Researcher: The target is an outer membrane protein beta-barrel domain-containing protein from Bacteroidales: MRKIVFLSLVLFSVSIGSYAQNLKVGVTAGLNISAPSDYDSKTGFNVGVKGEWGLPNVSKGLYLDFGVLLSSQGWESSGYYDTQEKQSMQWKGNPYFLNIPIHIGYKFSLGHNTALFAHVGPYIGIGLFGKNKLVTETEAGKKATTTLADNVFSDKQAERFDWGIGGKVGVEFAKHVQVAVGYDWGLKNLKTSSNPVDFKNKVFSVLCAYMF

The starting nanobody, numbered sequentially, is: EVQLVESGGGLVQPGGSLTLSCAASGFTFSPYSMAWYRQAPGKKRELVAGITDNGGKAYMDSVKGRFTISRDNAKNSVYLQMNSLRAEDTAVYYCATSNDNNLYGLFFPGSIDLWGQGTLVTVSS

The predicted pose of the binder on its target:
């Protein structure tokens, strides 16, 4: 079911691009460094599809940048030591979100099929799955992992619906290849009654894309 | 009334020592785990040390070897001995209790049933 839905979304995006003169579609992938408000940072990834809808009637270079991205937005606790069990301890989480940004942007041509671009705007996110884990290591170096929540959203360790503001800046080469950095400021606090610790997503990304 | 009251905070020079105390009133804490949390300006409230009813102890890595948590069930009190204090130890320190009778329950703020009002520790030259 999920594979069929993903493939259908990709095919639908390509079909829309074929009907619109000012629409370009592409695939994107990147690395995340996420640090929700009460946790330490963790490296993750994002992958998905994006679209660029030109608005030449308003201004040359102006466009809408939007996408559907699967995003790994993890976190880590501080390290602790248990003197009775003689082991170190660290909590980790790795929630996955389906993020849908809708940004307004501008491409500034540098010539030679190269452009600078920037875009900013809102996003929504839907928490899909992800585990919370306790990682321990004894003084002899033996590591163990204990799963504390199999799905942090179903187990009410975080709210499923997210939203915020994001922005990206980057360079497009050869009319097709993009490299960018971005930042998402989650404005929704995803804390729950079961986990009343502040949890606002803050995600730095390094991205590449291929626009068809 | 049910409450936790911290004391012993103050101003101290780097390398100095302080002892924090927390007295429970309105309940007997002997079957519960107790913890010290701290919150520096602009930072999250974080667990510093925890102690179970049978004396099991856990410490934040940055304070291991410098801080010692202890409890006296007869006096309904928990203590934090802080030695070799550093500027980064400056924070408001909170006493906390959990109804979970193991160390791992203390690492989940949602498992904390009762917080004290806090005592300020300032480490400055």
């Amino acid at each position: 079911m999920r594979k069929i839905v993903f493939l259908s979304l990709v095919l639908f995006s390509v079909s829309i691009g074929s009907y619109a003169q000012n629409l370009k579609v592409g695939v994107t992938a990147g690395l995340n460094i996420s640090a929700p408000s009460d946790y330490d940072s963790k490296t993750g990834f994002n992958v998905g599809v994006k679209g660029e809808w030109g608005l030449p009637n308003v201004s040359k270079g102006l466009y809408l940048d939007f996408g559907v991205l699967l995003s790994s937005q993890g976190w880590e606790s501080s390290g602790y030591y248990d003197t009775q069990e003689k082991q170190s301890m660290q909590w980790k989480g790795n929630p996955y979100f389906l993020n849908i940004p809708i940004h307004i942007g501008y491409k500034f041509s540098l010539g030679h099929n190269t452009a600078l671009f920037a875009h900013v705007g809102p996003y929504i996110g839907i928490g899909l799955f992800g585990k919370n884990k306790l990682v321990t290591e004894t003084e002899a170096g033996k590591k163990a992992t204990t799963t504390l929540a199999d799905n942090v959203f179903s187990d009410k360790q975080a709210e499923r619906f997210d939203w915020g503001i994001g922005g990206k800046v980057g360079v497009e080469f050869a009319k097709h290849v993009q490299v960018a950095v971005g930042y998402d400021w989650g404005l929704k606090n995803l804390k729950t009654s079961s986990n009343p610790v502040d949890f606002k997503n803050k995600v730095f990304s390094v991205l590449c894309a291929y626009m068809f | 009334e049910v409450q936790l009251v911290e004391s012993g905070g103050g101003l101290v020079q780097p390398g100095g020592s302080l002892t924090l105390s927390c007295a429970a009133s309105g309940f007997t804490f002997s079957p519960y785990s107790m913890a010290w949390y701290r919150q520096a300006p602009g930072k999250k409230r974080e667990l510093v040390a925890g102690i179970t009813d049978n004396g099991g102890k856990a410490y934040m890595d940055s304070v291991k070897g410098r801080f010692t948590i202890s409890r006296d069930n007869a006096k309904n009190s928990v203590y934090l001995q802080m030695n070799s204090l550093r500027a980064e130890d400056t924070a408001v320190y909170y006493c906390a209790t959990s109804n979970d009778n193991n160390l791992y329950g203390l690492f989940f703020p949602g498992s904390i049933d009762l917080w004290g009002q806090g005592t300020l520790v300032t480490v400055s030259s």

Modeller: All structures and outcomes here come from computation, not experiment.

Researcher: The binder's CDR3 residue Phe107 rests against target Tyr80 and Trp91. What happens to binding with F107V?

Modeller: It is predicted to go up, so the mutation stays. Valine keeps both contacts, and binder Phe108 gains target Ser77, although framework hydrogen bonds to target Gly79 and Tyr80 disappear. A smaller hydrophobic group may let the loop settle better.

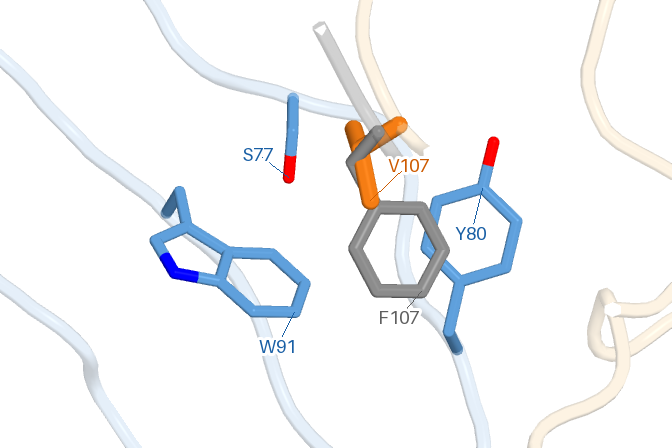
F107V beside target Ser77, Tyr80 and Trp91, with the old side chain gray, the new orange and target residues blue. The close-ups each come from a single predicted structure, whose polar contacts are dashed; some don't hold up in repeat predictions, and the text doesn't count them.

Researcher: In CDR2, Ala58 grazes target Tyr80, Tyr81, Asp82 and Met89, while CDR3's Phe108 contacts target Tyr39, Trp75, Ser77 and Val197. How would you classify binding with A58R+F108V?

Modeller: Greatly decreased, in the prediction. No reliable pose emerges, so contacts cannot explain the drop, and neither mutation can be blamed alone.

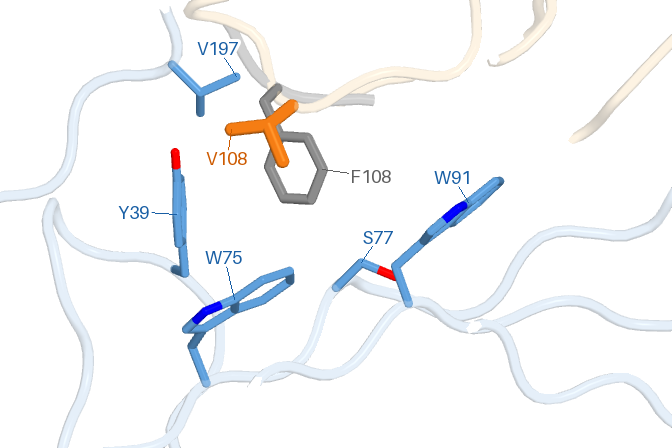
F108V overlaid on the earlier pose, with target Tyr39, Trp75, Ser77 and Val197.

Researcher: Binder Val107 sits against target Tyr80 and Trp91. Is binding better or worse with V107T?

Modeller: Worse, the model predicts. Threonine touches both rings, but binder Phe108 loses target Tyr39 and Ser77. Threonine is nearly valine's size, so its polar hydroxyl probably suits this aromatic patch less well.

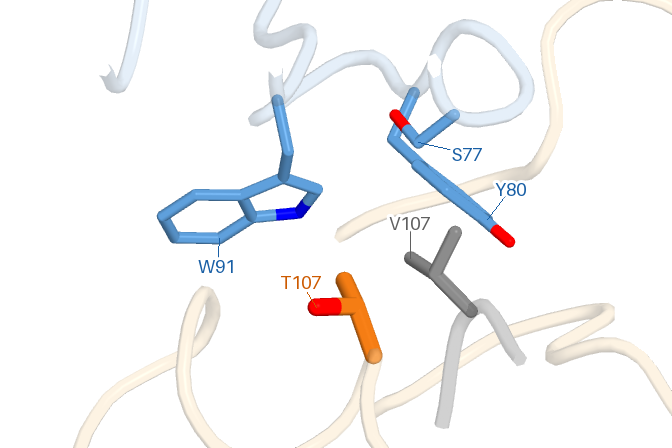
V107T with target Ser77, Tyr80 and Trp91.

Researcher: Does F108R, replacing the binder ring that meets target Tyr39, Trp75, Ser77 and Val197, alter the hold?

Modeller: Yes, the predicted hold is far weaker, with no dependable pose. A flexible, charged side chain is probably a poor match for this largely hydrophobic site.

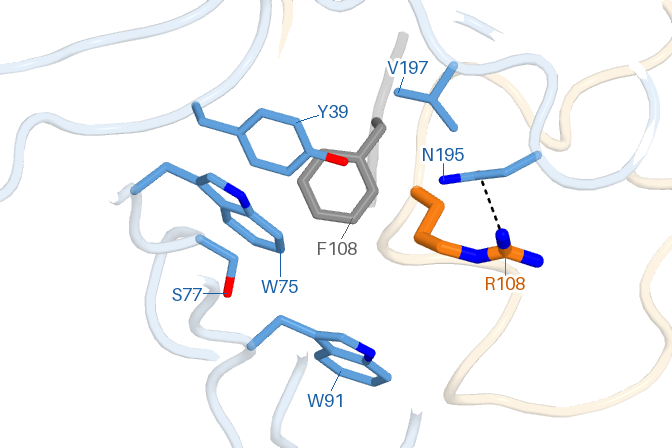
F108R with target Tyr39, Trp75, Ser77 and Val197.

Researcher: CDR2's Tyr59 makes a backbone hydrogen bond with target Tyr81 and leans on target Thr83. CDR3's Leu103 contacts target Met89. What does Y59L+L103I do to binding?

Modeller: It is expected to go down. Leu59 keeps the bond but loses Thr83, and Ile103 only brushes target Asp82. The pose shifts, restoring the framework hydrogen bonds but pulling binder Phe108 off target Tyr39, Ser77 and Val197. That lost packing may be the cost, though either mutation could cause it.

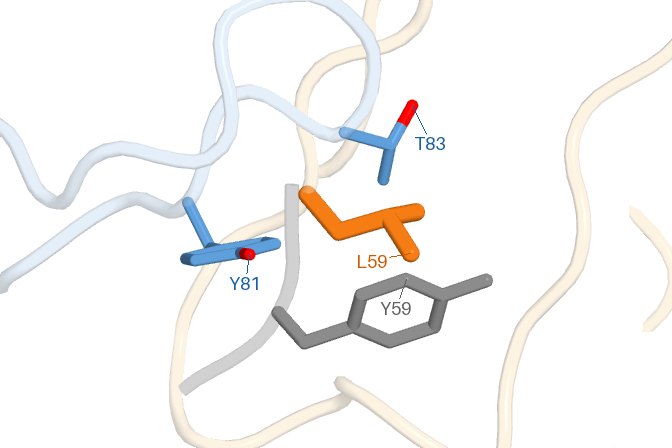
Y59L with target Tyr81 and Thr83.

Researcher: Returning to binder Phe108, against target Tyr39, Trp75, Ser77 and Val197, is binding increased, decreased or unchanged by F108H?

Modeller: Decreased, as modelled. Histidine hydrogen-bonds to Tyr39 and still meets Val197, and the framework bonds return, but Trp75 and Ser77 are lost. The new bonds apparently cannot make up for phenylalanine's broader nonpolar face.

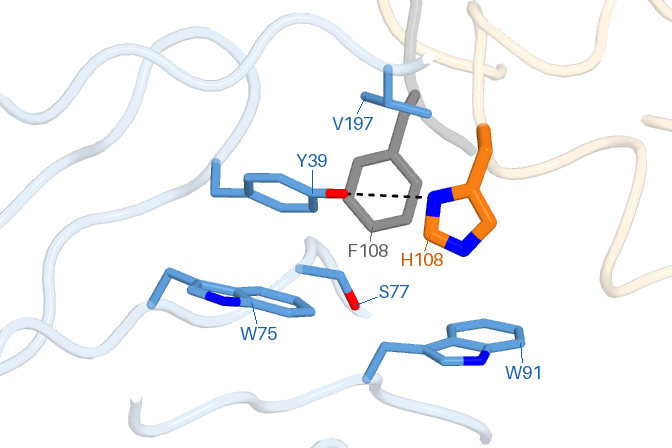
F108H with target Tyr39, Trp75, Ser77 and Val197.

Researcher: Binder Ala58 scarcely reaches target Tyr80, Tyr81, Asp82 and Met89. Does A58L make binding worse or better?

Modeller: Better, by prediction, and it joins F107V in the best design so far. Leucine nestles against all four, probably filling space that alanine leaves empty. Framework Leu47 and Asp61 regain their hydrogen bonds to target Tyr80 and Gly79, while binder Phe108 lets go of target Ser77.

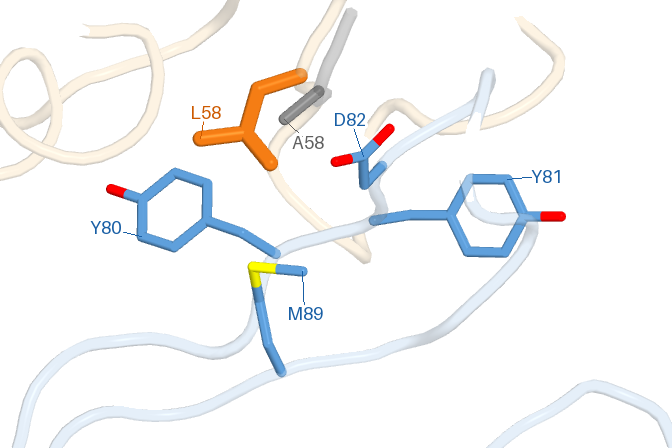
A58L with target Tyr80, Tyr81, Asp82 and Met89.

Researcher: With Leu58 in that site, CDR3's Tyr104 hydrogen-bonds to target Asp82 and also contacts target Met89 and Trp91. Does L58A+Y104F change the hold?

Modeller: Yes, the computed hold is reduced. Ala58 makes only glancing contacts, Phe104 keeps just Trp91, and binder Asp61 loses target Gly79 and Tyr80. Undoing the leucine probably hurts. Removing tyrosine's hydroxyl may too, but this trial does not isolate it.

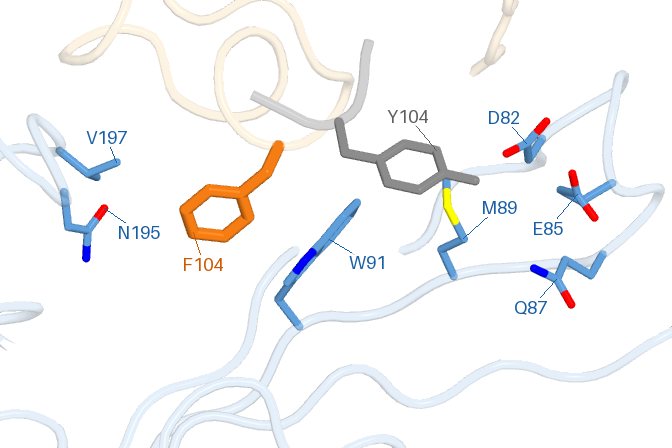
Y104F with target Asp82, Met89 and Trp91.

Researcher: Binder Leu103 now only skims target Asp82. What happens to binding with L103G?

Modeller: It is predicted to fall. Glycine makes no lasting target contact, but so little is lost that added loop flexibility may be the better explanation.

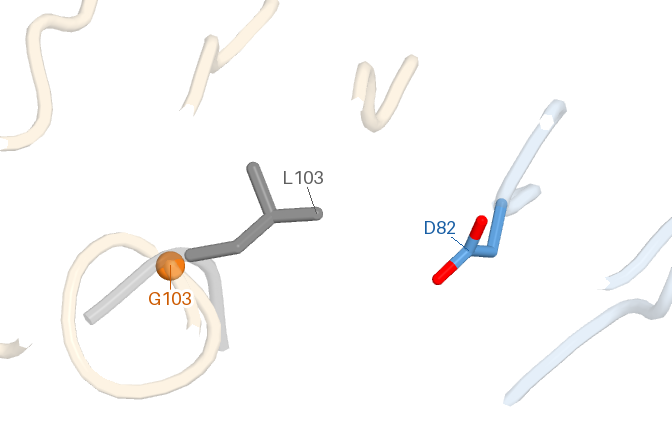
L103G with target Asp82.

Researcher: How would you classify binding with L103P, at that same light contact with target Asp82?

Modeller: Sharply decreased, in the model. Proline also has no stable contact, which doesn't explain so large a drop. Its constrained backbone may distort CDR3.

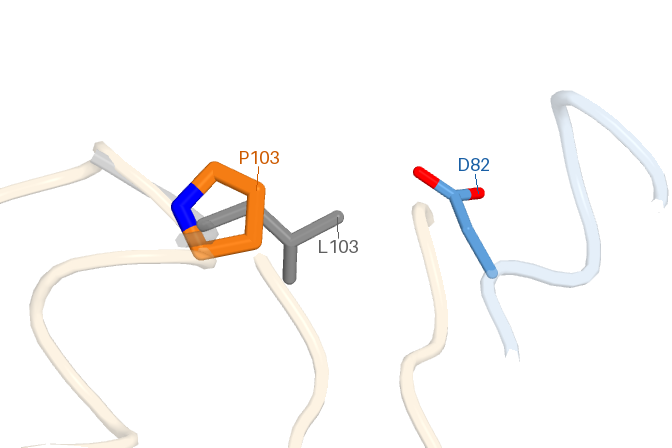
L103P with target Asp82.

Researcher: CDR2's Lys57 holds target Thr83 through hydrogen bonds involving the backbone. Is K57H better or worse for binding?

Modeller: Worse is the prediction. Histidine retains only the backbone-to-backbone bond. Binder Leu47 and Asp61 lose contacts with target Tyr80, and binder Leu58 loses target Met89, suggesting that the ring unsettles this whole stretch.

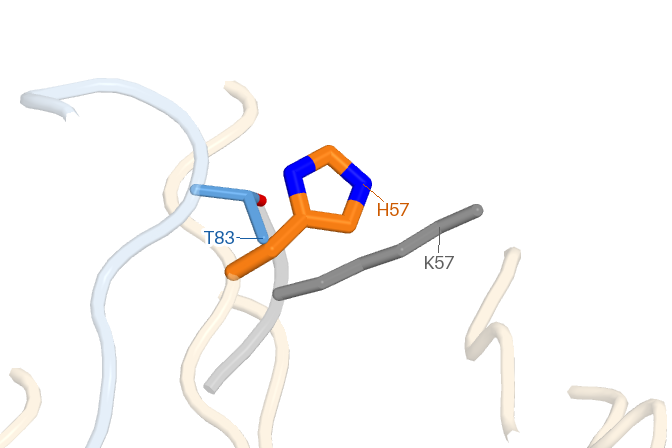
K57H with target Thr83.

Researcher: In CDR3, Ser98 has no consistent target contact, and Leu103 brushes target Asp82. Does S98L+L103F affect the hold?

Modeller: No, the predicted hold is about the same, so the pair is not kept. Leu98 stays unengaged, while Phe103 lies against target Asp82, Met89 and Trp91. Binder Tyr104 trades target Asp82 for Asn195, binder Phe108 gains target Trp75 and Ser77, and binder Leu58 loses Met89. The gains and losses may cancel.

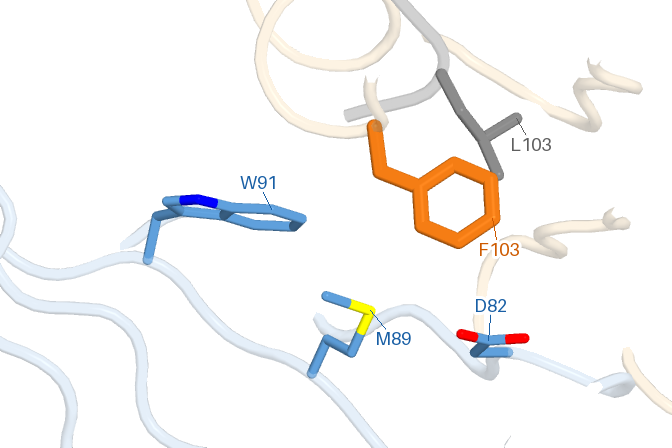
L103F with target Asp82, Met89 and Trp91.

Researcher: CDR3's Gly110 grazes target Pro196 and Val197, as Leu103 does target Asp82. Where does binding go with L103F+G110S?

Modeller: Up, according to the prediction, and both mutations carry forward. Phe103 again meets target Asp82, Met89 and Trp91. Ser110 hydrogen-bonds to target Asp38 and the backbone of target Asp198, while binder Tyr104 engages target Asn195 and Val197. Binder Lys44 loses its salt bridge to target Asp40, and binder Leu47 and Lys57 give up some hydrogen bonding. Serine's hydroxyl plausibly helps anchor CDR3 to these polar loops, though neither mutation is tried alone.

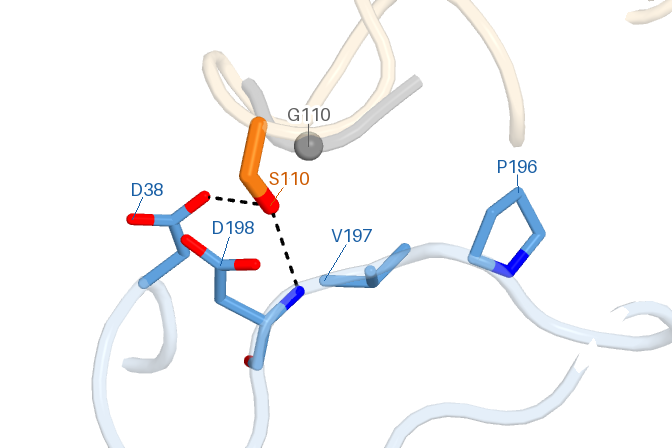
G110S with target Asp38, Pro196, Val197 and Asp198.

Researcher: CDR3's Asn99 has no lasting contact with the target. Does N99R leave binding increased, decreased or unchanged?

Modeller: Essentially unchanged, as computed, so asparagine stays. Arginine finds no steady partner either, which probably explains the indifference.

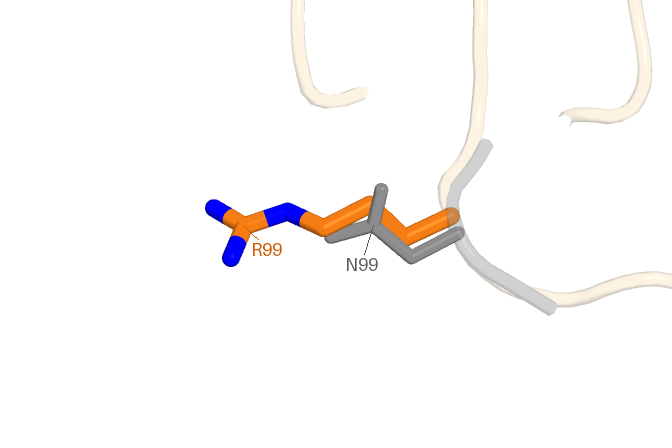
N99R, with no target residue near enough to draw.

Researcher: Binder Tyr59 still meets target Tyr81 and Thr83. Binder Tyr104 now hydrogen-bonds to target Tyr39 and Asn195 and rests against target Trp91 and Val197. Is binding worse or better with Y59W+Y104W?

Modeller: Much worse, the model predicts. Trp59 keeps the same contacts. Trp104 loses the Tyr39 bond but adds target Trp75 and Leu148, and binder Lys64 gains a salt bridge to target Glu139. These contacts don't readily explain the large drop, though either bulkier ring might strain the fit.

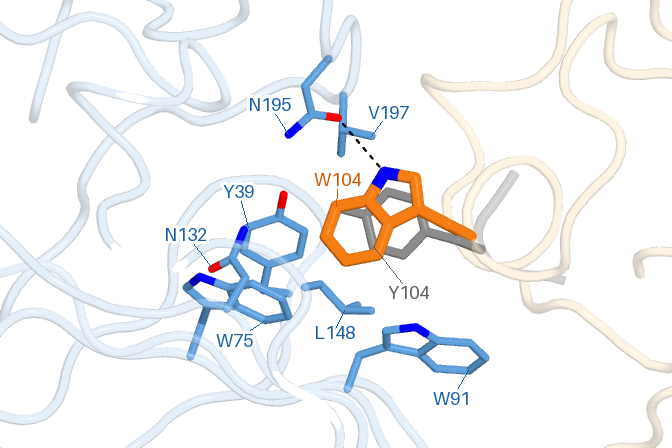
Y104W with target Tyr39, Trp75, Trp91, Leu148, Asn195 and Val197.

Researcher: Which design comes out best overall?

Modeller: F107V+A58L+L103F+G110S, which has a confidently modelled interface and is predicted to bind far better than the start: EVQLVESGGGLVQPGGSLTLSCAASGFTFSPYSMAWYRQAPGKKRELVAGITDNGGKLYMDSVKGRFTISRDNAKNSVYLQMNSLRAEDTAVYYCATSNDNNFYGLVFPSSIDLWGQGTLVTVSS

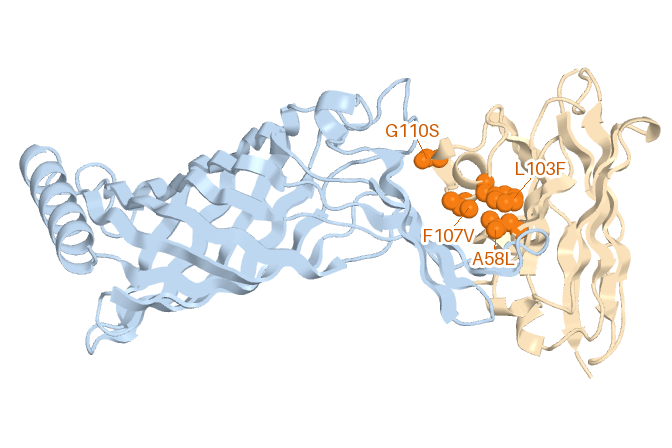
The final complex, with the target pale blue, the binder pale orange and the side chains changed from the start as orange spheres.

Researcher: What does this target want from a binder?

Modeller: Along target Tyr80 to Thr83, the predictions favor backbone pairing through binder Lys57 and Tyr59, with a space-filling leucine between them and support from framework Leu47, Met60 and Lys64.

In CDR3, they favor a compact hydrophobic Val107 against target Tyr80 and Trp91, and a nonpolar aromatic Phe108 against target Tyr39 and Val197. On evidence from paired mutations, they also favor binder Phe103 by target Met89 and Trp91, binder Tyr104 bonding to target Tyr39 and Asn195, and a small, polar binder Ser110 by target Asp38 and Asp198.

They disfavor polar or charged replacements at binder positions 107 and 108, glycine or proline at 103, histidine at 57, and tryptophans at 59 and 104 together. Extra contacts alone do not ensure better predicted binding.